# Side-chain swaps in a minibinder for an M14 peptidase domain

The target was a peptidase M14 domain-containing protein from Soboliphyme baturini, and the sequence used may represent a single domain of it.

Target sequence: MNRNFPCRFPQFCGGPLQPEVDAVIRWSRSVPFVLSANFHGGSTVANYPFDDTSTGIAQLQPTPDDALFRKLAHTYARAHKDMWISGYRCDVYPNGDMFYNGIVNGASWYTLSGGLQDWSYLNTNDFHLTIEMNCFKYPYASMLHRYWNEHKYSLLLFLDQVKI

Starting sequence of the 72-residue minibinder: MRLKPTYEEIAGVRIPTLEIEATKEELRENIDDIGDGLISAIEANEDAPLNAIQIRLVDEDGDSAYVLLLFN

A model of the two together, with the target as the first chain:
Amino acid sequence: MNRNFPCRFPQFCGGPLQPEVDAVIRWSRSVPFVLSANFHGGSTVANYPFDDTSTGIAQLQPTPDDALFRKLAHTYARAHKDMWISGYRCDVYPNGDMFYNGIVNGASWYTLSGGLQDWSYLNTNDFHLTIEMNCFKYPYASMLHRYWNEHKYSLLLFLDQVKI
Amino acid sequence: MRLKPTYEEIAGVRIPTLEIEATKEELRENIDDIGDGLISAIEANEDAPLNAIQIRLVDEDGDSAYVLLLFN
Repeated sequence: MNRNFPCRFPQFCGGPLQPEVDAVIRWSRSVPFVLSANFHGGSTVANYPFDDTSTGIAQLQPTPDDALFRKLAHTYARAHKDMWISGYRCDVYPNGDMFYNGIVNGASWYTLSGGLQDWSYLNTNDFHLTIEMNCFKYPYASMLHRYWNEHKYSLLLFLDQVKI
Repeated sequence: MRLKPTYEEIAGVRIPTLEIEATKEELRENIDDIGDGLISAIEANEDAPLNAIQIRLVDEDGDSAYVLLLFN
């Protein structure tokens, strides 16, 4: 789903909608989601919008709701056993990703245009994070219970932020 | 607390759904039952075109809110 969502800087994103992107857009217009996460492997961090820059060069890009996004990301990261610990991730020193307190503004890490969390912020009332859940890039189905055990308190406290 | 794995059809696409009727205290006390519900809903809908689940949180007054989780 990368680079295909409409975004702030159309020179870097868009094109004909892929079926999975179209489905998420239609769901988000049909269901009033209030909080969301998409999960990836390859690092350990709670990533919050924005992901893109006007130049394509990595640089901090806060939303108008930056304090809320930092609170949500901290809530997730602090409940994980080690995501909250500042330091290098997965990759071998010296070129690994480095995060402070387990959160990152997406655009300050590396730029990505046409991503889901930026689209959600701009087009819905849904607060969407991207969670890099562990160092395994190719998860197995048998690992679902392991992922649950590692992330269950983070997900619980994330859901606890929902006001009904 | 009630947990109901189900599905909804939205825009012609089936989305696995976990309905959770619980207080915040019940969520904390029953965290692993919630995990079993999430995994059950995902496994029951493995043929879905997108790897996603929605959570419908229902409070004691019957009001609800929706959360979307996607897995890549």

The site centred on a target strand running from Leu35 to His40, flanked by a helix bearing Arg26 and Trp27 and by a helical stretch from Ala141 to Asp160. The binder paired its fourth strand with that strand, set its first two strands against the Trp27 helix and laid its own helix along the other flank.

All structures and binding outcomes here were computed predictions, with no experimental measurement behind them. Each round made one swap in the best design so far, and only predicted improvements were carried forward.

## 1. Valine in place of Ile55

The binder with valine in place of Ile55 was predicted to bind about as avidly as the starting design. Isoleucine, on the third strand, had rested against the target's Leu159, whereas the shorter valine made no lasting contact. That touch appeared dispensable.

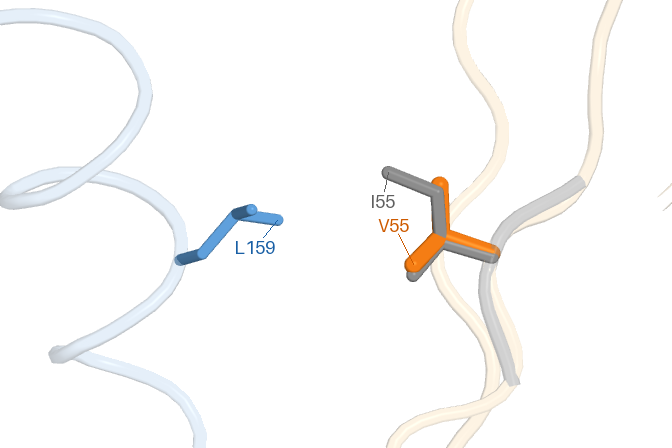
Valine (orange) in place of Ile55 (gray), with the target's Leu159 in blue. Each close-up shows one of several predicted models, with close polar atoms joined by dashes; the text counts only contacts that most of the models share.

## 2. Glutamate in place of Asp32

With glutamate in place of Asp32, predicted binding was essentially unchanged. From the binder's helix, either acid formed a hydrogen bond to the target's Trp148 and a salt bridge to its Lys152, so the extra length seemed easily accommodated.

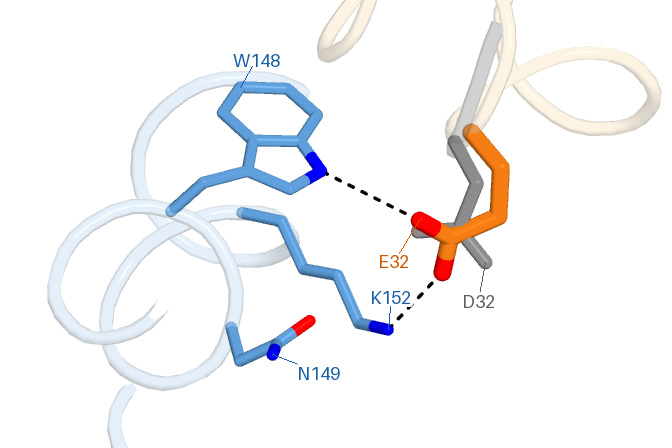
Glutamate in place of Asp32, with the target's Trp148, Asn149 and Lys152.

## 3. Lysine in place of Asp59

Owing to lysine in place of Asp59, the modelled complex weakened greatly. The aspartate, on the third strand, had lain against the target's Ile164. Lysine instead met the target's Val34 and formed a main-chain hydrogen bond with its Pro32.

The binder also shifted: its Ile10 and Ile15 left the target's Trp27, and its Asp32 lost the hydrogen bond to the target's Trp148. The longer, oppositely charged side chain probably unsettled the whole fit, and the contacts gained in the new position did not compensate.

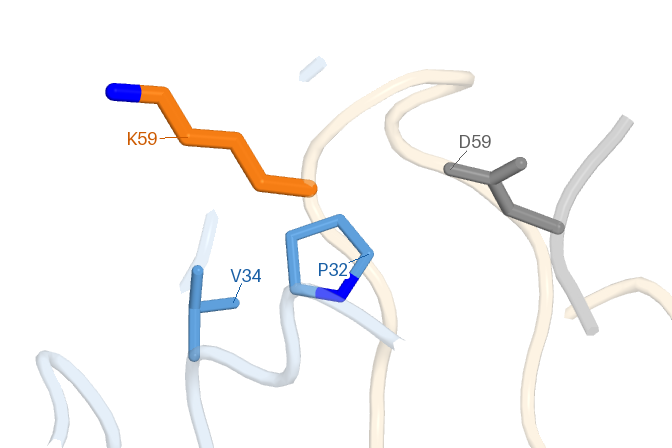
Lysine in place of Asp59, with the target's Pro32 and Val34 and the old binder superposed on the new pose.

## 4. Alanine in place of Leu69

Predicted binding with alanine in place of Leu69 trailed that of the best design so far. From the fourth strand, leucine had reached both Phe39 and Leu155 of the target. Alanine kept only Phe39, and the binder's Leu70 lost touch with the target's Leu116. Despite gains elsewhere, a methyl group probably left this hydrophobic space underfilled.

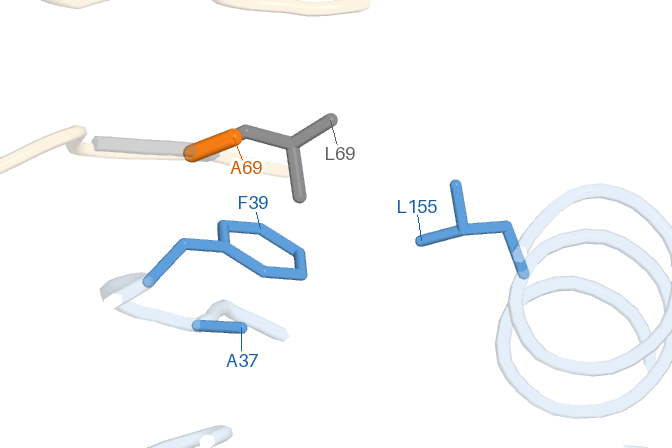
Alanine in place of Leu69, with the target's Ala37, Phe39 and Leu155.

## 5. Asparagine in place of Lys24

With asparagine in place of Lys24, the target was expected to be held about equally tightly. Lysine, in the binder's helix, had formed a salt bridge with the target's Asp160 and a hydrogen bond to its backbone. Asparagine still hydrogen-bonded to Asp160 and also touched the target's Lys163, suggesting that the positive charge was optional.

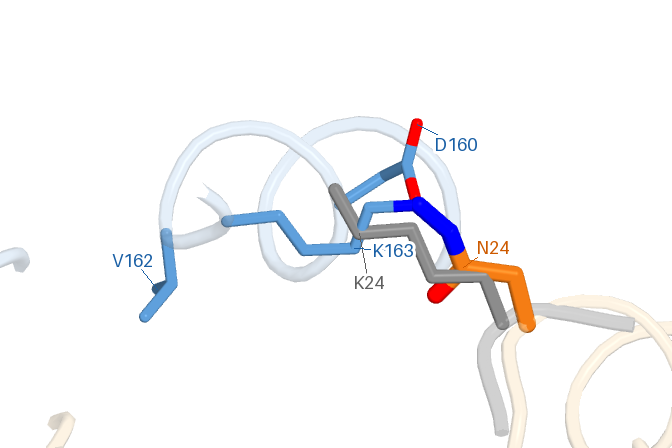
Asparagine in place of Lys24, with the target's Asp160, Val162 and Lys163.

## 6. Isoleucine in place of Leu27

The binder with isoleucine in place of Leu27 was predicted to bind about as avidly as before. Both isomers only grazed the target's Leu156 from the helix, so moving the branch point had little interface to affect.

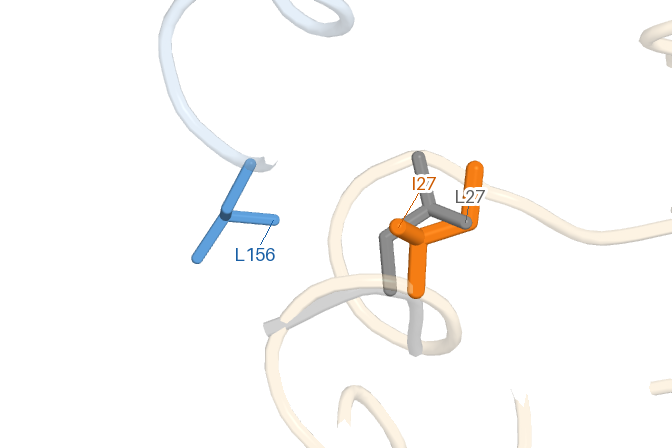
Isoleucine in place of Leu27, with the target's Leu156.

## 7. Isoleucine in place of Val58

With isoleucine in place of Val58, predicted binding improved, and this became the best design so far. Valine, on the third strand, had just brushed the target's Ile164, and isoleucine made no persistent contact at all. Elsewhere, the binder's Val13 reached the target's Ala23, while the binder's Gln54 left the target's Phe33. These contacts did not explain the gain.

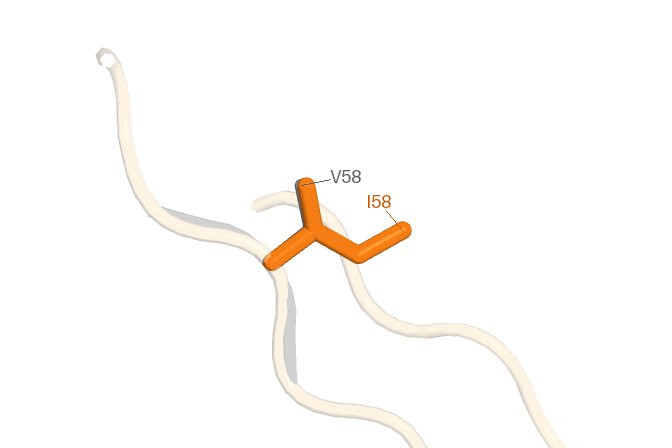
Isoleucine in place of Val58, with no target residue near enough to draw.

## 8. Leucine in place of Ile31

With leucine in place of Ile31, the modelled complex stayed about as strong. Both side chains nestled among the target's Trp148, Lys152, Tyr153 and Leu156, and the leucine variant showed a backbone hydrogen bond to Trp148. This helix position seemed indifferent to how its hydrophobic side chain branched.

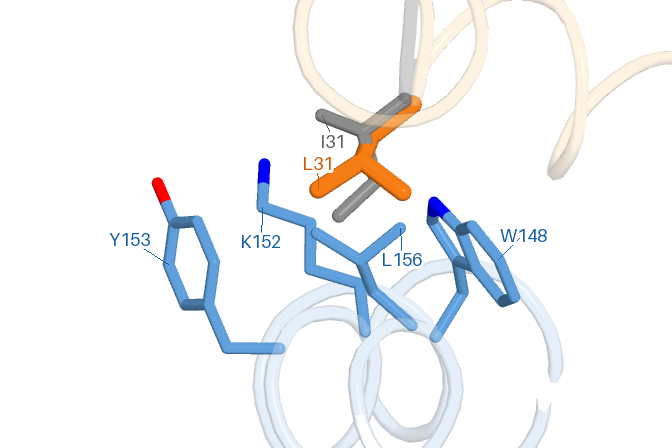
Leucine in place of Ile31, with the target's Trp148, Lys152, Tyr153 and Leu156.

## 9. Proline in place of Lys24

Computed binding with proline in place of Lys24 fell behind that of the best design so far. Proline scarcely reached the target's Asp160, losing both the salt bridge and the hydrogen bond. Since asparagine had been tolerated, the missing hydrogen bond was a likelier cause than the missing charge. Proline's rigid ring may also have strained the helix.

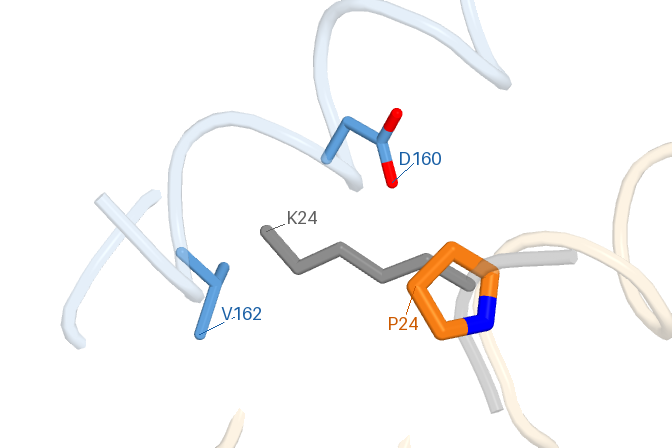
Proline in place of Lys24, with the target's Asp160 and Val162.

## 10. Valine in place of Thr17

With valine in place of Thr17, the target was expected to be held more tightly, and the swap was kept alongside Ile58. Threonine, on the second strand, had made no stable contact, but valine settled against the target's Trp27. Exchanging a hydroxyl for a methyl preserved the branched shape that suits a strand, and probably offered the indole ring a better nonpolar partner.

Nearby, the binder's Glu8 also reached Trp27, and its Ile10 met the target's Ala23 and Arg26. Some contacts lapsed, including that of the binder's Val13 with Trp27.

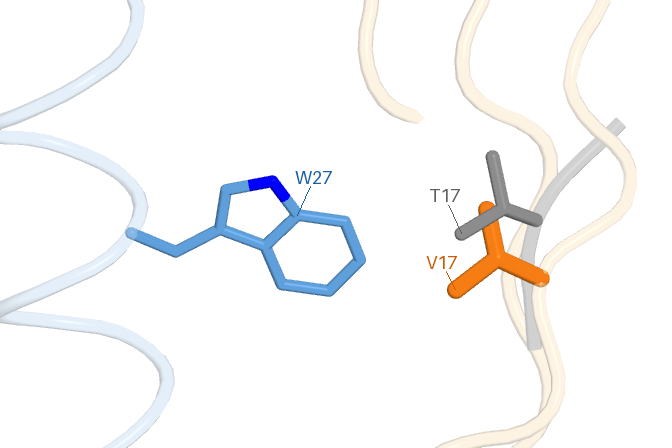
Valine in place of Thr17, with the target's Trp27 and the old binder superposed on the new pose.

## 11. Glutamine in place of Arg28

The binder with glutamine in place of Arg28 was predicted to bind about as avidly as the best design so far. Glutamine preserved this helix position's packing against the target's Leu156 but gave up a salt bridge to its Asp160. As in round 5, charge pairing with that aspartate appeared unnecessary.

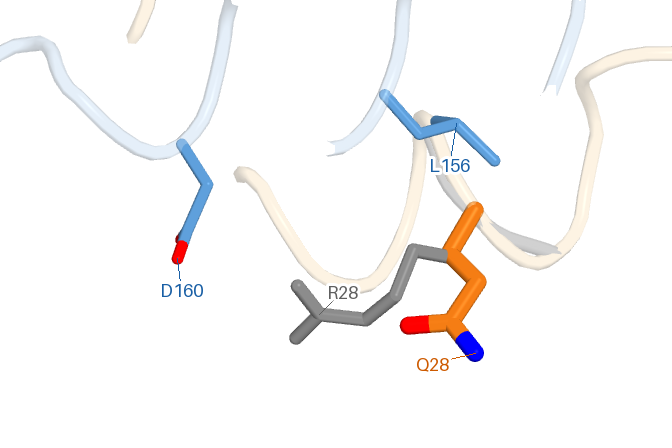
Glutamine in place of Arg28, with the target's Leu156 and Asp160.

## 12. Alanine in place of Val67

With alanine in place of Val67, predicted binding held roughly steady. Valine, on the fourth strand, had pressed against the target's Leu35 and Leu159, while alanine only skimmed these and Phe33. As in round 1, loosening the packing around Leu159 seemed to cost little.

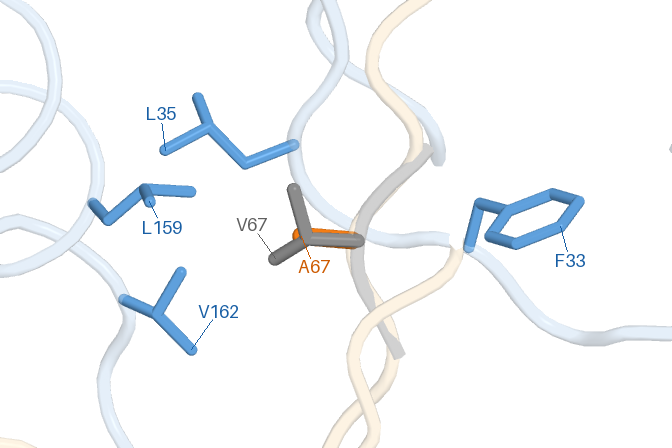
Alanine in place of Val67, with the target's Phe33, Leu35, Leu159 and Val162.

## 13. Valine in place of Ile31

Valine in place of Ile31 left the modelled complex about as strong as before. The smaller residue retained the packing against the target's Trp148, Lys152 and Leu156, along with the backbone hydrogen bond to Trp148. Taken with round 8, this suggested that a medium-sized aliphatic side chain sufficed.

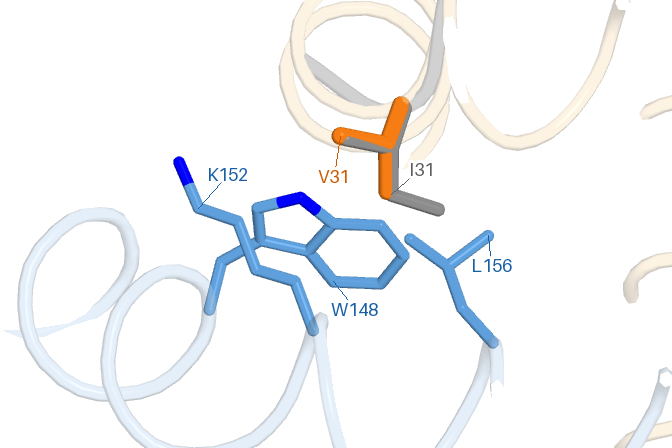
Valine in place of Ile31, with the target's Trp148, Lys152 and Leu156.

## 14. Glutamate in place of Ala11

Predicted binding with glutamate in place of Ala11 resembled that of the best design so far. This loop alanine had touched the target's Asp22, Ala23 and Arg26. Glutamate kept only Arg26, now with a salt bridge. The lost packing, or the cost of stripping water from the charges, may have offset the new pairing.

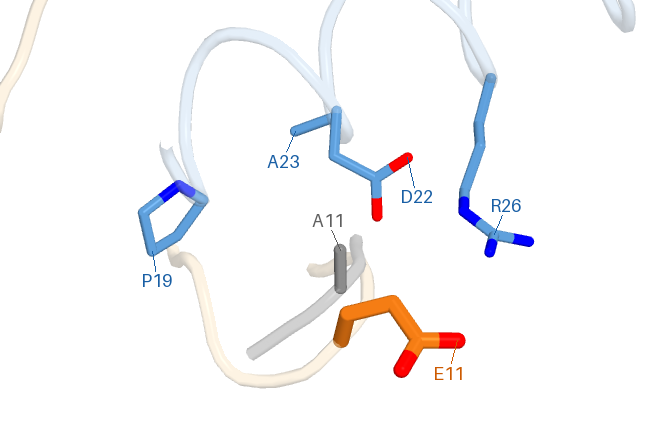
Glutamate in place of Ala11, with the target's Pro19, Asp22, Ala23 and Arg26.

## 15. Tryptophan in place of Glu8

With tryptophan in place of Glu8, the target was expected to be held about equally tightly. Both residues leaned on the target's Trp27 from the first strand. The binder's Val13 gained the target's Glu20, but the binder's Ile10 and Ala11 parted from Trp27 and Arg26, respectively. The added bulk apparently just redistributed the packing.

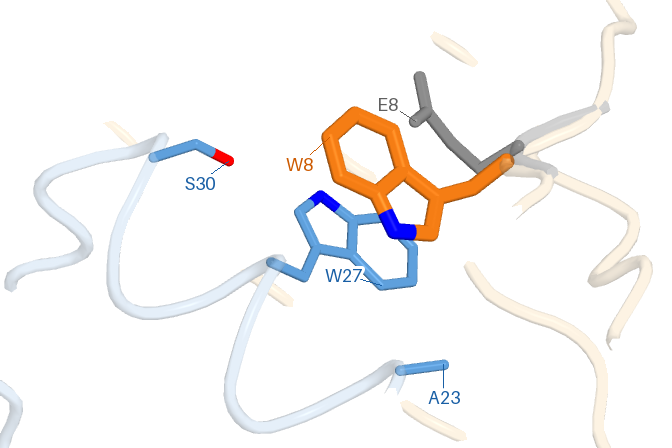
Tryptophan in place of Glu8, with the target's Ala23, Trp27 and Ser30.

## 16. Phenylalanine in place of Leu68

The binder with phenylalanine in place of Leu68 was predicted to bind less avidly than the best design so far. Like leucine, it touched the target's Trp27 and Phe33 and maintained the fourth strand's pairing with the target's Leu35 and Ala37. It added packing against the target's Ser36 and His128 but lost a backbone hydrogen bond to Ser36. The binder's Ile15 and Val17 also came off Trp27, suggesting that the larger ring crowded this hydrophobic cluster.

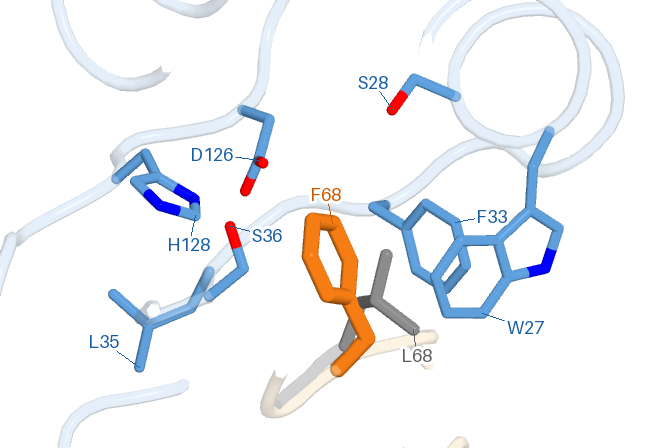
Phenylalanine in place of Leu68, with target residues including Trp27, Phe33, Ser36 and His128.

## The best design and what the target wanted

The best design overall carried isoleucine in place of Val58 and valine in place of Thr17, and was predicted to bind far better than the start, with a confidently modelled interface.

Final sequence: MRLKPTYEEIAGVRIPVLEIEATKEELRENIDDIGDGLISAIEANEDAPLNAIQIRLIDEDGDSAYVLLLFN

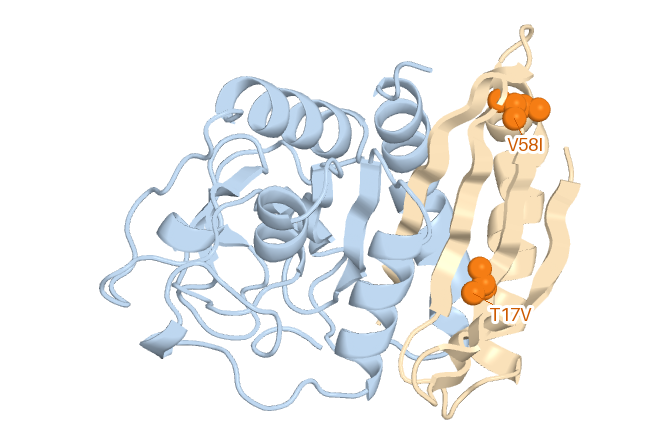
The final complex, with the target in pale blue, the binder in pale orange and the binder's Val17 and Ile58 side chains as orange spheres.

The predictions favored a binder whose residues 66 to 72 paired with the target's strand, with well-fitted aliphatic side chains on either flank. On one side, the binder's Ile10, Ile15, Val17 and Leu68 gathered around the target's Trp27. On the other, the binder's Leu69 spanned the target's Phe39 and Leu155, while isoleucine, leucine or valine at binder position 31 met the target's Trp148. They also favored a hydrogen-bonding side chain at binder position 24, charged or not, and isoleucine over valine at 58, for reasons the contacts did not reveal.

Adding or removing a salt bridge, or trimming one side chain near the target's Leu159, made little predicted difference by itself. The binder residues the predictions argued against were alanine at 69, phenylalanine at 68, proline at 24 and, most strongly, lysine at 59.